The surface that this nanobody covered on the DUF3243 domain-containing protein from Bacillales was largely helical, with nonpolar side chains lying among arginines and glutamines. All structures and outcomes described here were computed rather than measured, so every effect on binding is a prediction.

Target sequence: MHVLENFDQWKNFLGDRVDQAQSAGMSTEQIQKIAYRMGDYLAQHVDPKNKQERLLQEMWKVSSEQDQQALARIMVNLVNQS

Starting nanobody, numbered sequentially along its chain: QVQLVESGGGLVQPGGSLRLSCAASGRGFIDYMINWVRQPPGKGLEWVSGIDGYFGFPVYADSVEGRFTIIRDNDKKMVYLQMTSLKTEDTAVYYCAKDGLEALQRRIRLGSEGQGTQVTVSS

Computed backbone of the complex, before any changes:
Amino acid sequence: MHVLENFDQWKNFLGDRVDQAQSAGMSTEQIQKIAYRMGDYLAQHVDPKNKQERLLQEMWKVSSEQDQQALARIMVNLVNQS
Amino acid sequence: QVQLVESGGGLVQPGGSLRLSCAASGRGFIDYMINWVRQPPGKGLEWVSGIDGYFGFPVYADSVEGRFTIIRDNDKKMVYLQMTSLKTEDTAVYYCAKDGLEALQRRIRLGSEGQGTQVTVSS
Repeated sequence: MHVLENFDQWKNFLGDRVDQAQSAGMSTEQIQKIAYRMGDYLAQHVDPKNKQERLLQEMWKVSSEQDQQALARIMVNLVNQS
Repeated sequence: QVQLVESGGGLVQPGGSLRLSCAASGRGFIDYMINWVRQPPGKGLEWVSGIDGYFGFPVYADSVEGRFTIIRDNDKKMVYLQMTSLKTEDTAVYYCAKDGLEALQRRIRLGSEGQGTQVTVSS
């Protein structure tokens, strides 16, 4: 998956998806639920391609579900800063 | 650009099943999250389900989760909405869209015809 090759590409991809989801009428709660599910999928099935993705995966794997949801919210906020 | 055409609507009884199709043409299909959006009679547009092109990650509105399945085939440039356990409140015109609700609503108002596909659930 070439969008995971570097962290800037990944952030731009996620930001574009968040923009599209908001434009399609998805609530903030639905977007956060999706971000959590995507984070969980990526942590379990996708090898990180850079140091930033590896750090996020490592944090995810040691986090409780509540903390994983917080990480997902932070990532949504990070990519939505415009 | 990507252009989308819906099909597969019809009249079904409650509890029935129906599969909607969304055919894409043009370039860059994989770059777009494709959404199903519906307009019940006399109501505004309501997001139903979406699926991204890169991960194929499906998402659903709470009202349809467990009953509808969104499927994407990037090789054929198709998105499907498999609907089961249909209820009368699922009655609506269904649209597939690559852009936002505002853009879709504008195209509907201007008659630039995505007619959508009508689903009627009635006993």

At the outset, binder residues Y54, F55 and F57 lay against a patch that included target F13, M38, Y41 and L42, while binder M33, W47 and V59 gathered around target M26. Hydrogen bonds involving the backbone reached target R17, Q20, S23 and R37. Each variant was made from, and compared with, the best design so far, called the template.

## Variant 1: M33I

Binder M33 rested on target M26 and made a backbone hydrogen bond to target Q20. Relative to the starting template, M33I was predicted to bind better, and it was carried forward. I33 kept the bond and packed against target Q20 and A21, while binder D31, Y54 and F55 gained contacts. A compact, branched side chain probably fitted this site better than flexible methionine.

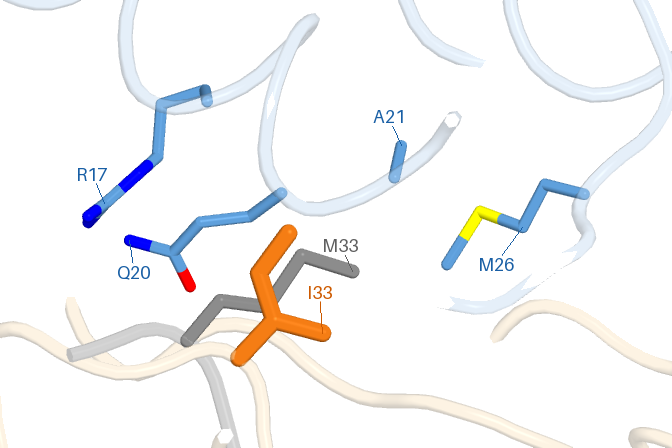
M33I beside target R17, Q20, A21 and M26, with the old side chain gray, the new one orange and target residues blue. Only one of the repeated predictions is pictured each time, with dashes for its possible hydrogen bonds; a bond that most other predictions lack is treated as absent in the text.

## Variant 2: D52E

Binder D52 had no lasting contact with the target. As a result of D52E, predicted affinity increased, and this variant became the template. E52 lay against target R17 and formed a salt bridge with it. Binder I30 and I33 also engaged that arginine, and I33 reached target M26. The extra methylene probably let the acid pack against the arginine as well as pair with its charge.

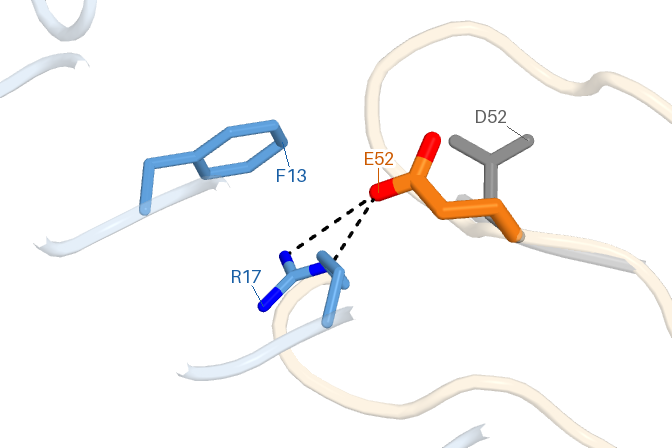
D52E beside target F13 and R17.

## Variant 3: G100Y

Binder G100 only grazed target S23 and A24. The modelled effect of G100Y was reduced target engagement. Y100 made a backbone-to-backbone hydrogen bond with S23 and leaned on A24, but binder I30, I33 and Y54 lost contacts elsewhere. Accommodating the ring may have shifted the binder on its site.

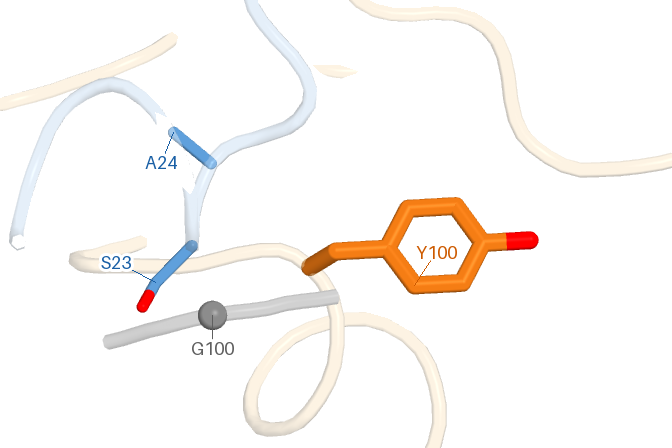
G100Y near target S23 and A24.

## Variant 4: N35M

Binder N35 made only glancing contact with target A24 and M26. Relative to the template, N35M was expected to bind worse. M35 packed against target Q20, A21 and A24, but binder I33 lost its contact with A21, and binder I30 and D31 lost backbone hydrogen bonds. The longer side chain may have competed with I33 for the same surface.

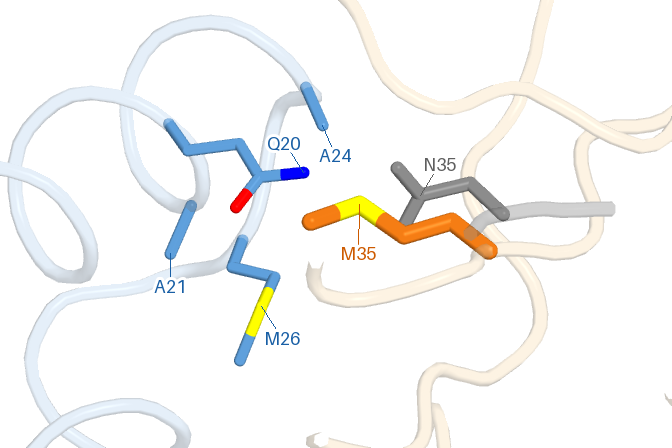
N35M with target Q20, A21, A24 and M26.

## Variant 5: E52W

Binder E52 held target R17 through packing and a salt bridge. With E52W, computed affinity decreased. Tryptophan stayed against R17 and extended to target I34 and M38, but the salt bridge disappeared, as did hydrogen bonds from binder I30, D31 and Y54. Broader nonpolar contact apparently did not make up for the charge pair.

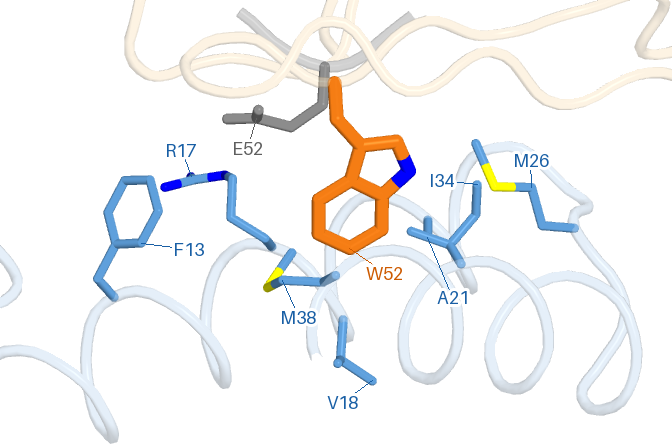
E52W among target residues including R17, I34 and M38.

## Variant 6: E52A

This substitution cut binder E52, the partner of target R17, back to a methyl group. Predicted target engagement was greatly reduced, and no reliable bound arrangement emerged. There were thus no new contacts to interpret, although alanine presumably supplied neither the charge of glutamate nor the packing of tryptophan.

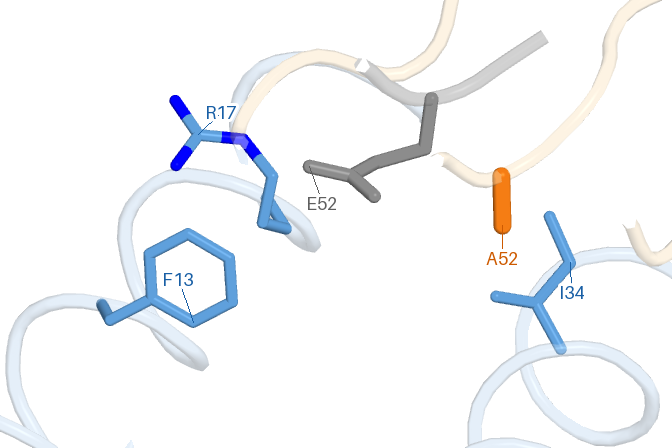
E52A with target F13, R17 and I34.

## Variant 7: I33S

Binder I33 nestled among target R17, Q20, A21 and M26. Relative to the template, I33S was predicted to bind far worse, and the binder could not be placed with confidence. Small, polar serine probably left the nonpolar space between those residues unfilled.

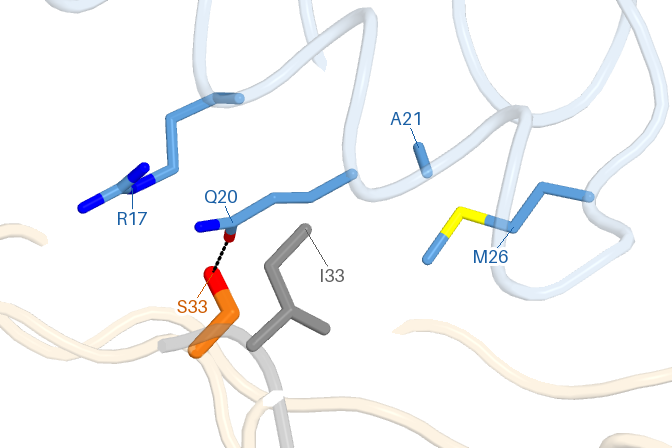
I33S with target R17, Q20, A21 and M26.

## Variant 8: N35W

Tryptophan replaced binder N35, which had brushed target A24 and M26. As a result, modelled affinity decreased. W35 packed against target A21, A24 and M26, while binder I33 lost its hold on A21 and M26. Like methionine, the larger residue seemed to gain its contacts at a neighbour's expense.

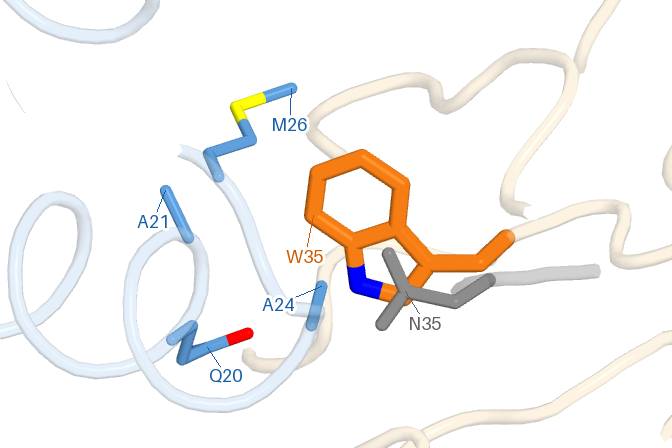
N35W beside target Q20, A21, A24 and M26.

## Variant 9: L101F

Binder L101 rested on target A24 and shared a main-chain hydrogen bond with target S23. The predicted effect of L101F was weaker engagement. Phenylalanine preserved these interactions, but binder I30 lost its bond to target R17 and binder I33 parted from target M26. The ring found no new partner and may have disturbed the binder's seating.

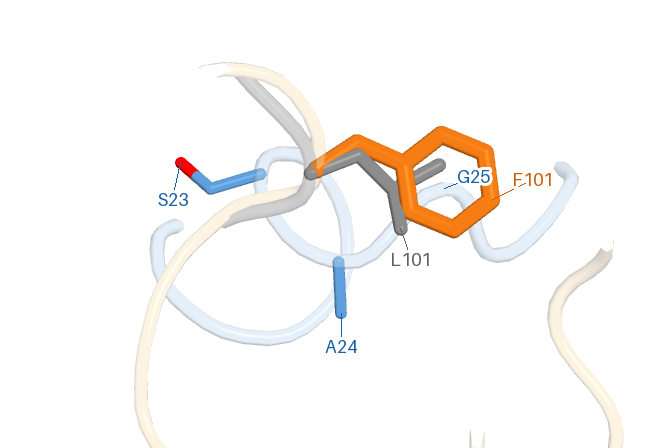
L101F near target S23, A24 and G25.

## Variant 10: D31A and I33Y

Binder D31 made backbone hydrogen bonds to target R17 and Q20, and binder I33 packed between those residues and target A21 and M26. Relative to the template, D31A with I33Y was expected to bind far worse. No dependable complex was obtained. Crowding by tyrosine was a plausible cause, but this variant alone could not separate the substitutions.

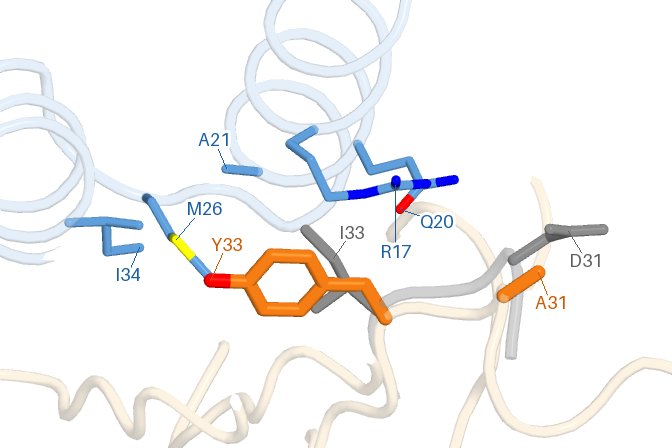
D31A and I33Y with target R17, Q20, A21, M26 and I34.

## Variant 11: I33E

Glutamate replaced binder I33 in its niche among target R17, Q20, A21 and M26. As a result, predicted affinity fell sharply, and the binder's position became uncertain. Even with R17 nearby, partly burying a carboxylate against alanine and methionine was probably costly.

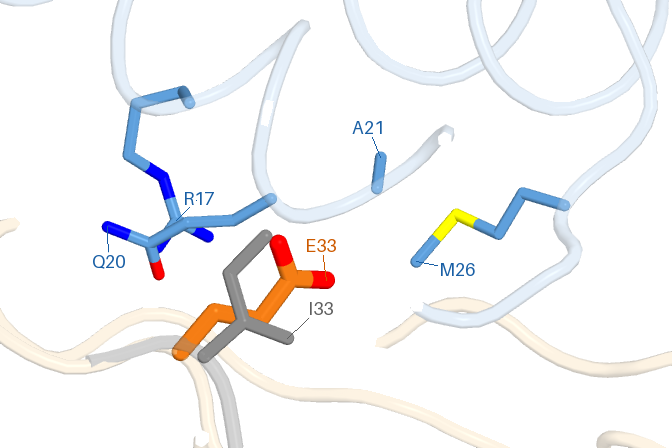
I33E beside target R17, Q20, A21 and M26.

## Variant 12: D31N

Binder D31 was linked to target R17 and Q20 by backbone hydrogen bonds. Modelled engagement after D31N was comparable to that of the template, which was retained. N31 made the same bonds, suggesting that the negative charge here contributed little.

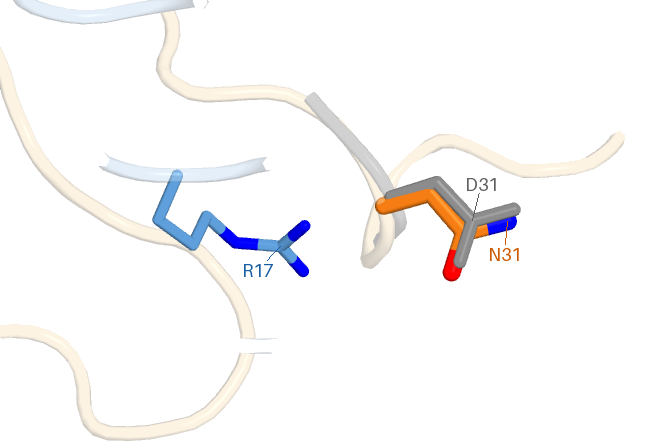
D31N beside target R17.

## Variant 13: I33Y

Here tyrosine replaced binder I33, the contact for target R17, Q20, A21 and M26, with no accompanying change. Relative to the template, I33Y was predicted to bind far worse, and it gave no trustworthy bound structure. It was therefore sufficient for a loss like that of variant 10, probably because the ring was too large for the site.

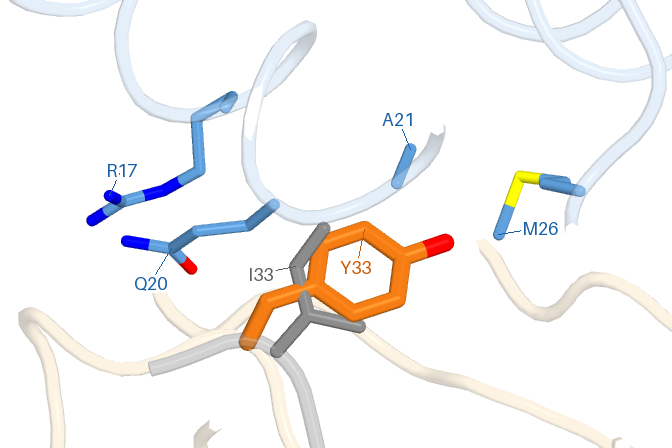
I33Y among target R17, Q20, A21 and M26.

## Variant 14: D31K and E52D

Binder D31 made backbone hydrogen bonds to target R17 and Q20, while binder E52 packed and paired with R17. As a result of D31K and E52D together, computed affinity decreased greatly. K31 kept the backbone bonds and D52 formed a salt bridge, but the acid no longer packed against R17, and binder I30 and I33 also lost contact with that arginine. The shorter acid, repulsion between lysine and arginine, or both may have been responsible.

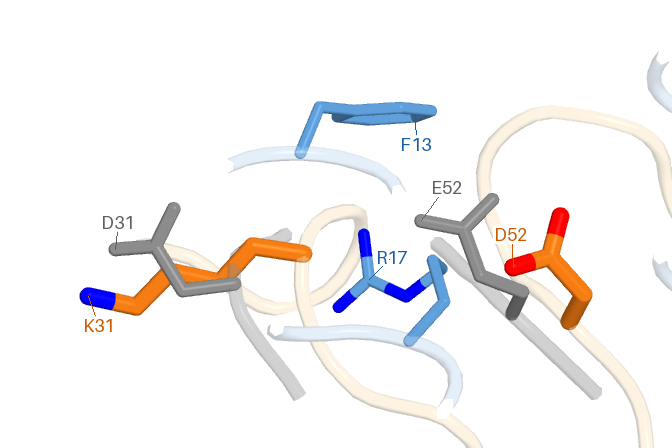
D31K and E52D near target F13 and R17.

## Variant 15: L110E

Binder L110 made no persistent contact with the target. L110E left predicted engagement about the same and was not carried forward. Glutamate found no partner either, as would be expected of a position away from the interface.

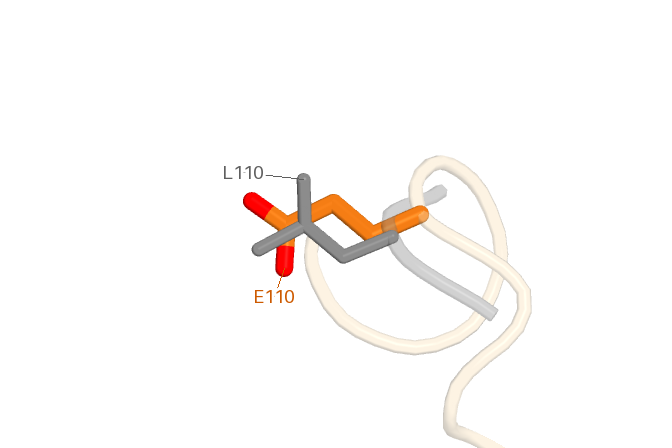
L110E, with no target residue close enough to be drawn.

## Variant 16: P58D and K98N

Binder P58 made a backbone hydrogen bond to target R37, and binder K98 scarcely reached target Q20. Relative to the template, P58D with K98N was predicted to bind better, and both substitutions were carried forward. D58 kept the backbone bond and added a salt bridge to R37, whereas N98 had no stable target contact. The new charge pair was the likeliest explanation, but neither substitution was tested alone.

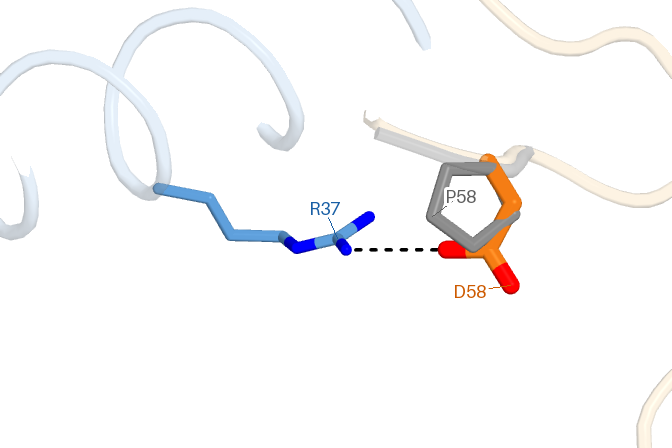
P58D beside target R37.

## Variant 17: I30T

Binder I30 made a backbone hydrogen bond to target R17. After I30T, predicted affinity held roughly steady, and the template was unchanged. T30 made the same bond, which presumably did not depend on a nonpolar side chain.

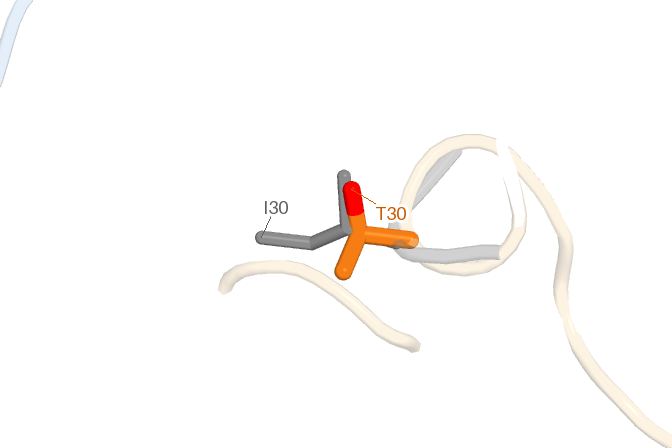
I30T, with no target residue near enough to be shown.

## Variant 18: I30W

A much larger residue replaced binder I30, whose backbone bonded to target R17. Computed engagement with I30W was comparable to that of the template, which again stayed in place. The bond persisted. Tolerance of both threonine and tryptophan suggested that this side chain pointed away from the target.

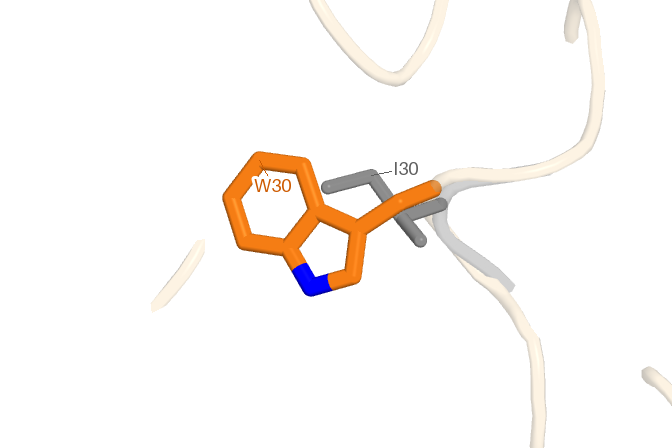
I30W, with no target residue within drawing distance.

## Variant 19: F57D

Binder F57 lay against target I34, R37, M38 and Y41. Relative to the template, F57D was predicted to bind far worse. D57 packed against R37 and formed a salt bridge with it, but gave up the other partners. Binder Y54 also lost target V3, and binder F55 lost target M1 and W10. A charge pair apparently could not replace a ring that covered nonpolar surface and may have steadied its aromatic neighbours.

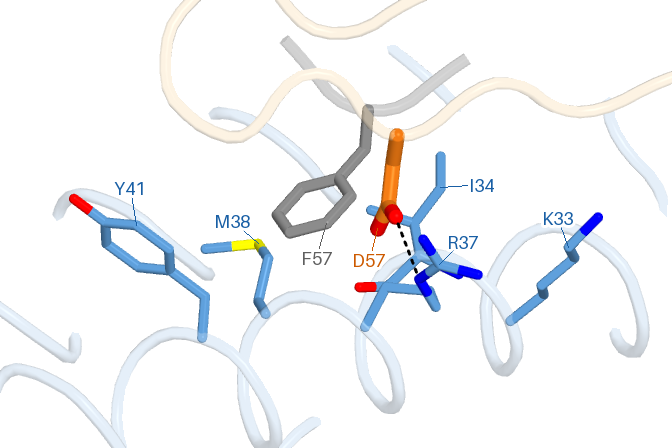
F57D with target K33, I34, R37, M38 and Y41.

## The final design

The best design was variant 16, which carried M33I, D52E, P58D and K98N. It was predicted to bind far better than the starting nanobody, and its interface was modelled with confidence.

Final sequence: QVQLVESGGGLVQPGGSLRLSCAASGRGFIDYIINWVRQPPGKGLEWVSGIEGYFGFDVYADSVEGRFTIIRDNDKKMVYLQMTSLKTEDTAVYYCANDGLEALQRRIRLGSEGQGTQVTVSS

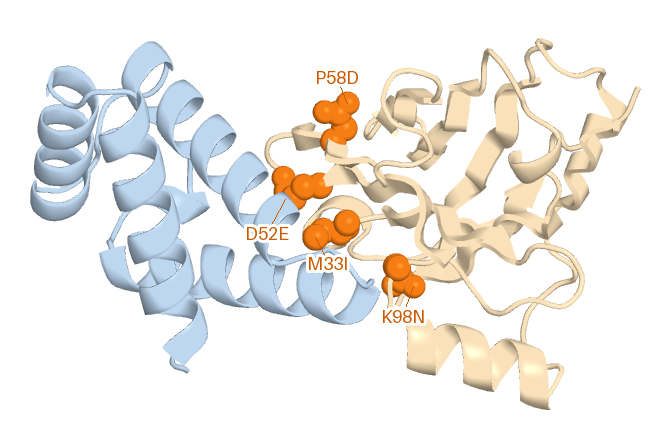
The whole final complex, with the target pale blue, the binder pale orange and side chains that differ from the start as orange spheres.

## What the target wanted from a binder

The predictions favored a compact, branched, nonpolar residue at binder position 33, where isoleucine fitted among target R17, Q20, A21 and M26. They favored glutamate at 52, which both packed and paired with target R17, and phenylalanine over aspartate at 57. Aspartate at 58, opposite target R37, belonged to the best design, although it was assessed only together with K98N.

Binder Y54 and F55 covered the nonpolar patch around target M1, V3 and F13, and binder W47 and V59 covered target M26 and Q30, though none of these was varied. Binder positions 30 and 31 acted through the backbone and tolerated the single substitutions tried.

The predictions disfavored serine, glutamate or tyrosine at binder position 33, loss of the acid at 52, and added bulk at 35, 100 or 101. New contacts, even a salt bridge, brought no predicted gain when they came at the cost of the central packing and the bonds around target R17.